The target is a four-helix bundle protein from the bacterial candidate phyla: MLIKDFTDILAWQKAQSLAVSVITMLGKNDDITLKYEIIKAALSVPSAIAAGFERRSQGEFKEFLYLAKAKASEVRTLLLVAKDIQEIDQSTCDDLMSQVEDVSKLTYGFIKTFIDKDKKKKTTEAVA

The starting binder is a nanobody: EVQLVESGGGLVQAGGSLRLSCVASGIDLKDNILAWYRQPPGNERDWVATIFKKDTEYADSVKGRFTVSRDNAKNTLYLQMNSLEPEDTATYYCWDSDNDIWGQGTLVTVSS

Computed backbone of the complex, before any changes:
């Protein structure tokens, strides 16, 4: 059982959707002080997952997955700041925050699947 | 206190169908990342399918034949297996990623 491309990974798919949602919901609003910081952090999440997938070992892939999870937390932090300075409304913040939480859970769930495979070099086996 | 229990395994002829159930107690499965794995006799445990909210993903070997679903009111994860092949013979396990717990497994044997 193999994952042949990072686009088949559910965590990546949801991270990509988060980035699209951030750009779609915030990208046309010039009154958001942190707009580009939020967009950059959101894009970093799927990018880290993709980069990790292309590494040669499970250990390296897992390191990049932890990086992706950290970048999701950065998105969370920036969204909370934007809400607290009243540049985005509660509804927008809640929607994006829900997507960030989903990405974080899926990324960590994916990390957990590497426990039984630590004897082998990085594999493309499908995981949850 | 937390438990997953699979059921629905058995002997079936090639081409047949089975529906596996995984009932949780002590936890609420709602919004959890849930998966089915299988362990063929003498082999390593292989991923079969994952469900998270409305999103599903399948191993290439089962895509189009198996369907994962859940019923939150019954706190139950399902695996509908159609067009079964002898290569599907395995012990099937459910896994709750959020709580990192496994069921005991249910044996599926597909005869030619």
């Amino acid at each position: 059982m193999l994952i042949k491309d990072f686009t088949d990974i559910l965590a990546w798919q949801k991270a990509q959707s988060l980035a699209v949602s951030v750009i779609t919901m915030l990208g046309k609003n010039d009154d958001i002080t942190l707009k580009y910081e939020i967009i950059k952090a959101a894009l970093s999440v799927p990018s880290a997952i993709a980069a990790g997938f292309e590494r040669r070992s499970q250990g390296e892939f897992k390191e990049f997955l932890y990086l992706a999870k950290a970048k999701a937390s950065e998105v969370r932090t920036l969204l909370l700041v934007a809400k607290d300075i009243q540049e985005i409304d509660q509804s927008t913040c809640d929607d994006l925050m829900s997507q960030v939480e989903d990405v974080s859970k899926l990324t960590y769930g994916f990390i957990k699947t590497f426990i039984d495979k630590d004897k082998k070099k990085k594999t493309t086996e499908a995981v949850a | 206190e937390v438990q997953l229990v699979e059921s629905g395994g058995g002997l079936v002829q090639a081409g047949g169908s089975l529906r596996l159930s995984c009932v949780a107690s002590g936890i609420d499965l709602k919004d959890n990342i849930l998966a089915w794995y299988r362990q063929p006799p003498g082999n390593e445990r292989d991923w079969v399918a994952t469900i998270f909210k409305k999103d599903t993903e399948y191993a290439d070997s089962v895509k189009g034949r198996f369907t994962v679903s859940r019923d939150n009111a019954k706190n139950t994860l399902y695996l509908q297996m159609n067009s079964l092949e002898p290569e599907d013979t395995a012990t099937y396990y459910c896994w709750d990623s959020d709580n990192d717990i496994w069921g005991q497994g249910t044996l599926v044997t597909v005869s030619s």

The site is mostly helical. The nanobody's CDR loops meet target Asp102, Lys105, Leu106 and Lys112, along with Leu10 and Lys14, while its framework reaches the target's N-terminus. Numbering is sequential along each chain. Every structure and every change in binding here is computed, not measured. Each step makes substitutions in the template, the best binder so far.

Q: Step 1 is Ile33→Val/Phe52→Gln/Lys53→Gln/Asp98→Gly. Binder Ile33 and Phe52 rest against target Leu106, while Lys53 and Asp98 form salt bridges to target Asp102 and Lys105. Keep, cut, or indifferent?

A: Cut; predicted binding worsens greatly. No reliable pose emerges, possibly because hydrophobic cover and charge pairing are removed together.

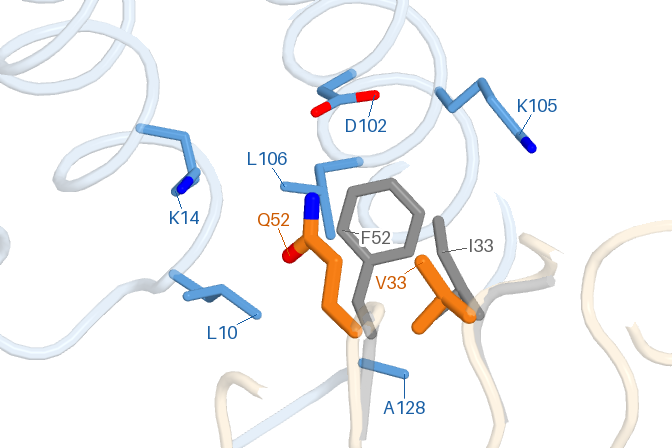
Phe52→Gln/Ile33→Val on the template's pose near target Asp102, Lys105 and Leu106, with old side chains gray, new ones orange and target residues blue. Only one of the repeated predictions is pictured each time, with dashes for its possible hydrogen bonds; the text follows the consensus of the predictions, so the two can differ.

Q: Step 2 is Ile33→Arg/Phe52→Trp/Asp55→Arg/Asp98→Ser. The first two positions cover target Leu106, and the aspartates pair with target Lys14 and Lys105. What happens to the interaction?

A: It is predicted to loosen sharply, and the binder cannot be placed with confidence. Adding arginines and removing acids opposite lysines may create repulsion.

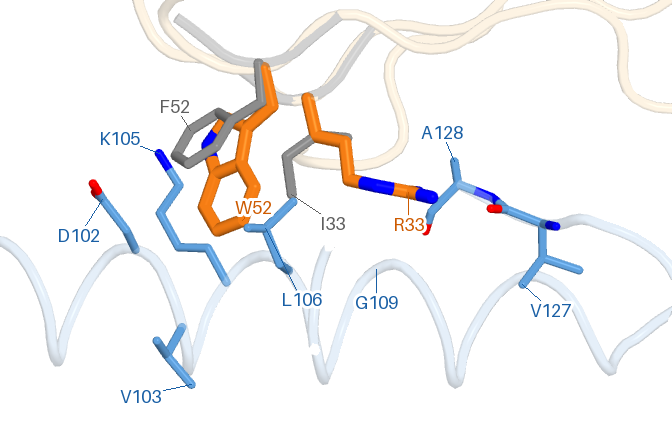
Ile33→Arg/Phe52→Trp on the template's pose near target Asp102, Lys105 and Leu106.

Q: Step 3 is Asp31→Tyr/Ala59→Gly/Ser97→Arg/Asp100→Tyr. The backbones of binder Asp31 and Ser97 hydrogen-bond to target Lys105 and Lys112. Binder Asp100 grazes the latter, and Ala59 has no steady partner. How is recognition affected?

A: Predicted recognition suffers badly, leaving no dependable pose. Bulkier, less acidic loops may suit these lysines poorly.

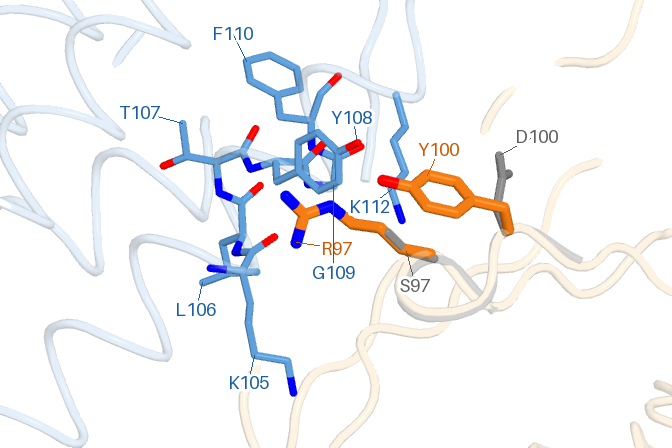
Ser97→Arg/Asp100→Tyr on the template's pose near target Tyr108, Gly109 and Lys112.

Q: Step 4 is Thr50→Phe, at a CDR2 residue that only brushes target Ala128. How does it stack up against the template?

A: Roughly level in predicted binding, so the template stays. The ring lies against target Leu106 and Thr113, and the shifted binder gains framework contacts but loses Ser97's hydrogen bond to target Lys112. Gains and losses may cancel.

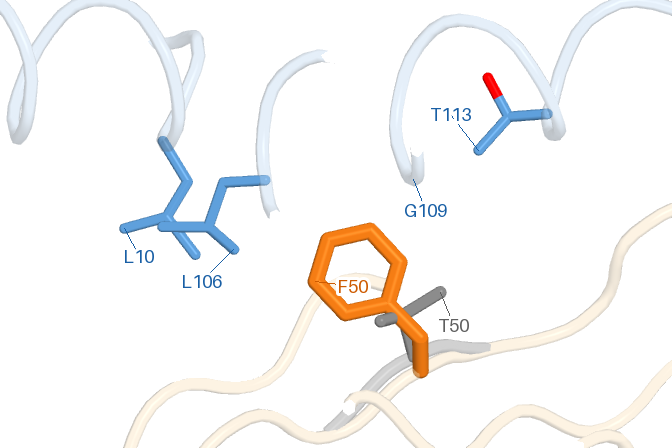
Thr50→Phe near target Leu106 and Thr113, with the old binder laid onto the new pose.

Q: Step 5 is Ile33→Val/Phe52→Tyr/Trp95→Phe/Asp98→Trp. Binder Ile33 touches target Lys105 and Leu106, Phe52 touches target Asp102 and Leu106, Trp95 meets target Lys112, and Asp98 pairs with target Lys105. Is affinity gained or lost?

A: The variant gains predicted affinity and becomes the template. Binder Val33 and Phe95 keep their predecessors' partners, Tyr52 hydrogen-bonds to target Asp102, and Trp98 lies against target Lys105 and Tyr108. As the pose shifts, binder Asp100 gains a salt bridge to target Lys112 and Trp47 reaches target Thr113, while Ser97's hydrogen bond goes. This step alone cannot say which substitution helps.

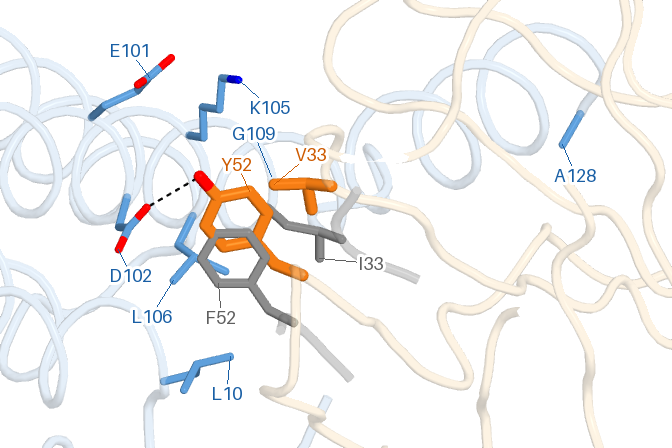
Phe52→Tyr/Ile33→Val near target Asp102, Lys105 and Leu106.

Q: Step 6 is Val33→Leu, where the CDR1 valine sits against target Lys105 and Leu106. What is your call: keep, cut, or indifferent?

A: Cut; modelled binding falls steeply, with no trustworthy pose. Leucine is longer and branches farther from the backbone, so it may not fit this close to the helix.

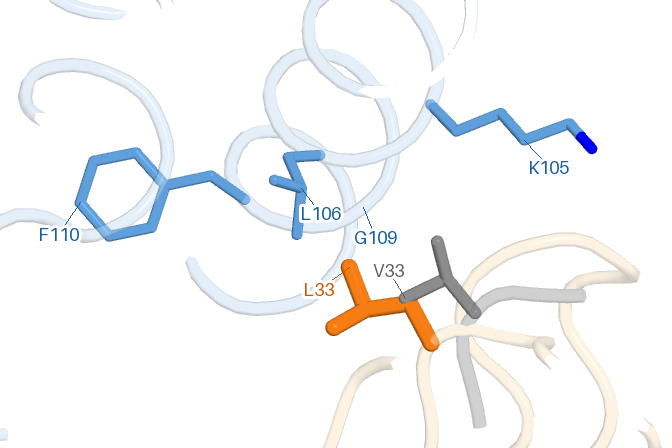
Val33→Leu near target Lys105, Leu106 and Gly109.

Q: Step 7 is Asp28→Asn/Val33→Ile/Tyr52→Phe/Glu57→Gln. Binder Asp28 makes no lasting contact, Val33 touches target Lys105 and Leu106, Tyr52 hydrogen-bonds to target Asp102, and Glu57 to the backbone of target Leu10. What does this do to the interaction?

A: The predicted interaction loosens greatly, and the pose is unresolved. Each substitution is conservative, but together they add bulk at 33 and remove a hydroxyl and negative charge, any of which could matter.

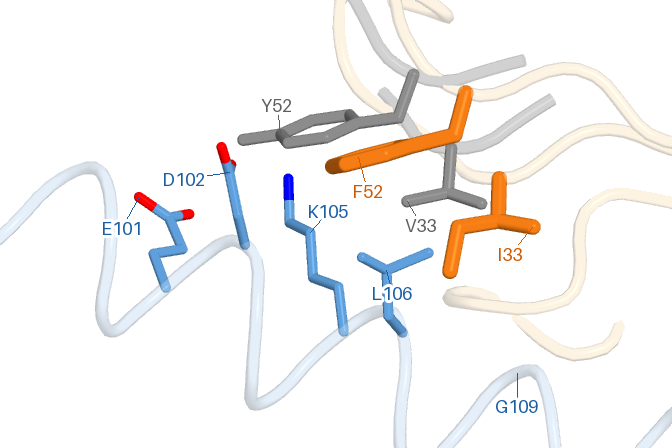
Tyr52→Phe/Val33→Ile near target Asp102, Lys105 and Leu106.

Q: Step 8 is Val33→Thr/Tyr52→Thr/Lys53→Tyr/Phe95→Val. Binder Val33 and Tyr52 cover target Leu106, Lys53 pairs with target Asp102, and Phe95 leans on target Lys112. How well does the variant recognise the target?

A: Far less well, by prediction, and no convincing pose appears. Smaller side chains at 52 and 95 may leave gaps, compounding the loss of the salt bridge.

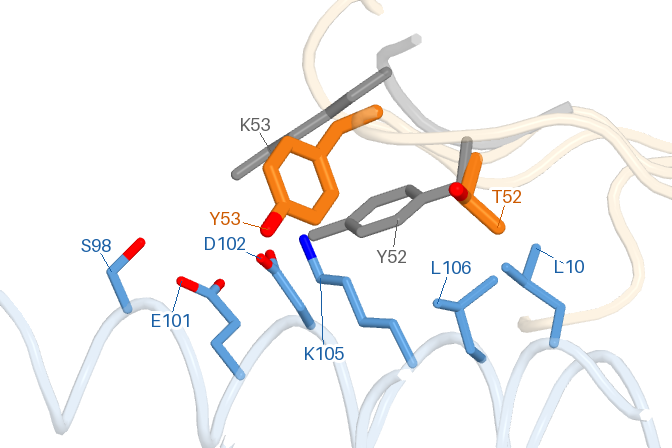
Lys53→Tyr/Tyr52→Thr on the template's pose near target Glu101, Asp102 and Leu106.

Q: Step 9 is Asp100→Ser, replacing a CDR3 acid that pairs with target Lys112. Ahead of the template, behind it, or level?

A: Far behind in predicted binding. Serine still hydrogen-bonds to that lysine, which suggests that a neutral partner cannot stand in for the charge in this template.

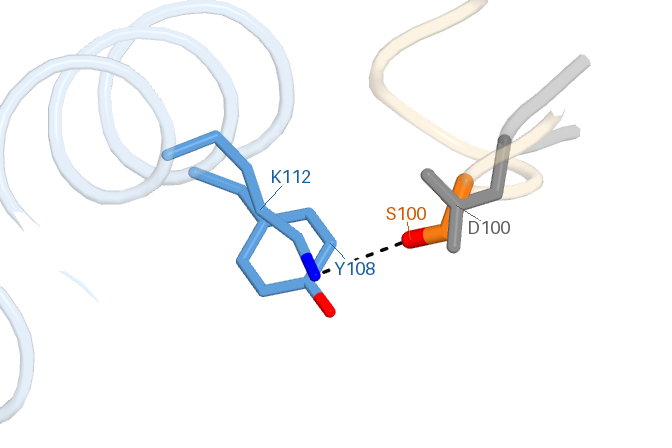
Asp100→Ser near target Tyr108 and Lys112.

Q: Step 10 is Val33→Ile alone, restoring the starting residue against target Lys105 and Leu106. Does the variant gain or lose affinity?

A: It loses much predicted affinity. Isoleucine keeps those contacts and reaches target Gly109, while the pose shifts and binder Trp47 meets target Phe114. The extra carbon may push the binder out of a better arrangement. This supports a role for valine in step 5's gain, and could explain step 7.

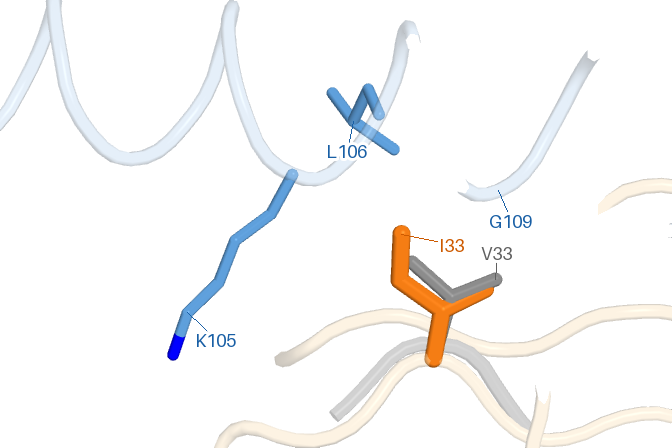
Val33→Ile near target Lys105, Leu106 and Gly109, with the old binder laid onto the new pose.

Q: Step 11 is Tyr52→Gly/Phe95→Arg/Ser97→Trp/Trp98→Glu. The outgoing aromatics line the target helix from Asp102 to Lys112, and binder Ser97 skims it around target Gly109. Keep, cut, or indifferent?

A: Cut; computed binding is much weaker, with no credible pose. Glycine offers no side chain for packing, and arginine may repel target Lys112.

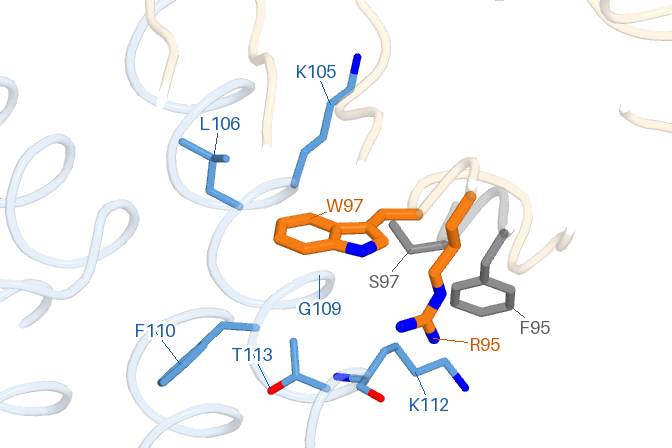
Ser97→Trp/Phe95→Arg near target Gly109, Lys112 and Thr113.

Q: Step 12 is Asp31→Glu/Glu57→Tyr/Asp100→Glu. Binder Asp31's backbone hydrogen-bonds to target Lys105, Glu57 bonds to target Leu10's backbone, and Asp100 pairs with target Lys112. Does the interaction tighten, loosen or hold?

A: It loosens markedly in the prediction. In a shifted pose, binder Glu31 keeps its bond, and Glu100 keeps the salt bridge while adding a hydrogen bond to target Tyr108. Binder Tyr57 touches target Leu10 but loses the backbone bond, a plausible cause that is not tested alone.

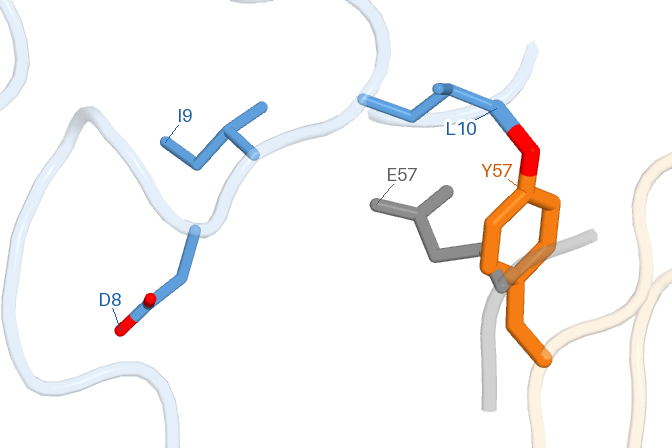
Glu57→Tyr near target Asp8, Ile9 and Leu10.

Q: Step 13 is Trp98→Asp, returning to the starting residue where tryptophan lies against target Lys105 and Tyr108. What is the effect on recognition?

A: Predicted recognition improves, and this becomes the template. Binder Asp98 both touches target Lys105 and forms a salt bridge with it, and Asp100 gains a hydrogen bond to target Tyr108. Charge pairing seems worth more here than aromatic bulk, so step 5 probably gains despite its tryptophan.

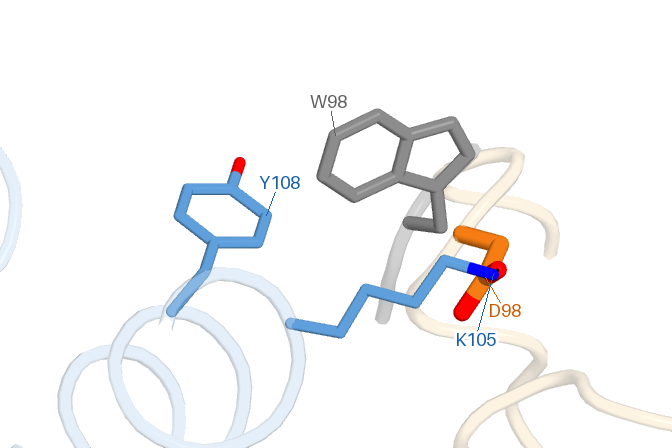
Trp98→Asp near target Lys105 and Tyr108.

Q: Step 14 is Tyr52→Leu/Phe95→Trp/Ser97→Gln. Binder Tyr52 contacts target Asp102, Lys105 and Leu106, Phe95 meets target Lys112, and Ser97 just reaches target Tyr108 and Gly109. How does the variant compare with the template?

A: It is ahead on predicted binding and takes over as template. Binder Leu52 fits against target Asp102 and Leu106, and Trp95 stays on target Lys112. Binder Gln97 hydrogen-bonds to target Lys105's backbone and rests on target Tyr108. The pose shifts, and binder Asp100 loses its salt bridge and hydrogen bond. Glutamine's longer reach may compensate, though its share is not isolated.

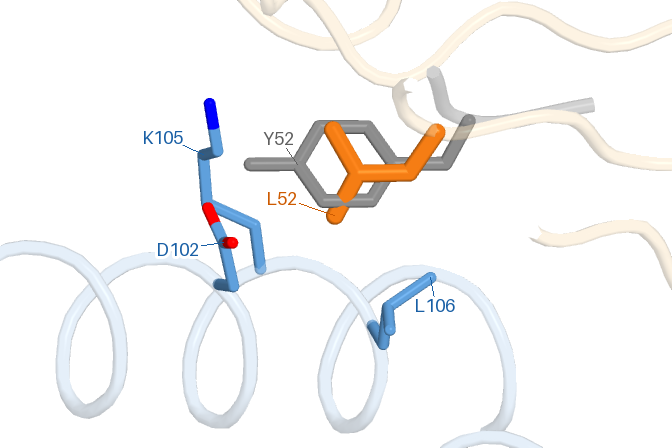
Tyr52→Leu near target Asp102, Lys105 and Leu106.

Q: Step 15 is Leu52→Phe, where leucine touches target Asp102 and Leu106. Does affinity rise, fall or stay put?

A: Predicted affinity falls, so leucine stays. The ring also reaches target Lys105, but the pose moves and binder Asp31 loses its backbone hydrogen bond to that lysine. The larger side chain may seat the neighbouring loop less well.

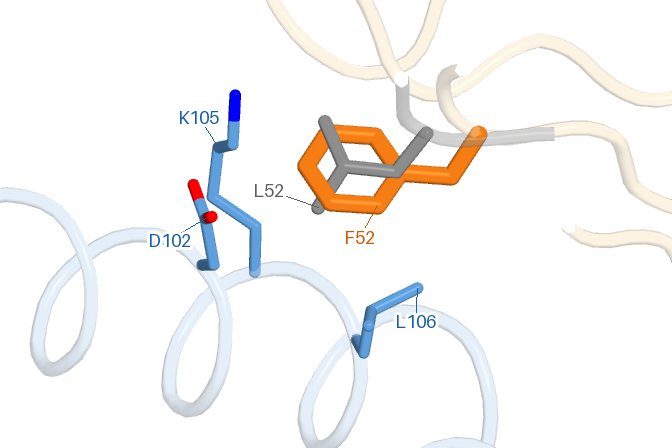
Leu52→Phe near target Asp102, Lys105 and Leu106.

Q: Step 16 is Asn32→Glu/Val33→Asp/Lys53→His/Glu57→Thr. Binder Asn32 grazes target Lys105 and Val33 presses against it, while Lys53 pairs with target Asp102 and Glu57 bonds to target Leu10's backbone. Keep, cut, or indifferent?

A: Cut; predicted binding worsens greatly, and the pose is uncertain. Burying an acid at 33 may be costly, and the shorter residues at 53 and 57 may miss their partners.

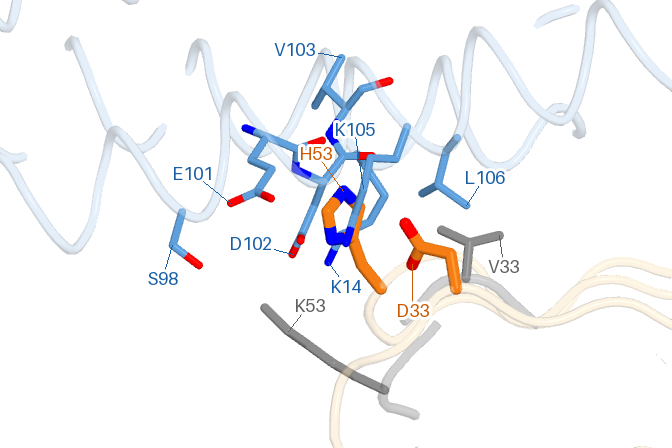
Lys53→His/Val33→Asp on the template's pose near target Asp102, Lys105 and Leu106.

The best design is the step 14 template, with a confidently modelled interface and far better predicted binding than the start. It carries Ile33→Val/Phe52→Leu/Ser97→Gln, positions 95 and 98 having returned to their starting residues.

Its sequence is: EVQLVESGGGLVQAGGSLRLSCVASGIDLKDNVLAWYRQPPGNERDWVATILKKDTEYADSVKGRFTVSRDNAKNTLYLQMNSLEPEDTATYYCWDQDNDIWGQGTLVTVSS

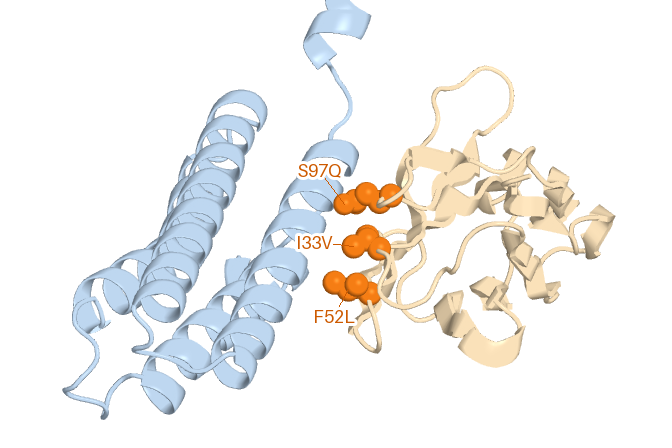
The final complex, with the target pale blue, the binder pale orange and side chains that differ from the start as orange spheres.

The predictions favor a binder with compact hydrophobic side chains against the target helix: valine at 33 against target Lys105, and leucine rather than phenylalanine at 52 against target Leu106. Farther along, the preferred design places Gln97 against target Tyr108 and an aromatic residue at 95 against target Lys112.

Around that centre, they favor complementary polar partners: Asp98 for target Lys105, Lys53 for target Asp102, Asp55 for target Lys14, and Glu57 for target Leu10's backbone. Of these, only position 98 is tested alone. An acid at 100 matters in an earlier template, although its salt bridge is absent from the final pose.

The predictions argue against enlarging position 33, even slightly, against stripping several charge pairs and packing contacts at once, and against adding positive charge opposite the target's lysines. Extra contacts alone are a poor guide here, because a larger side chain can touch more of the target while predicted binding falls.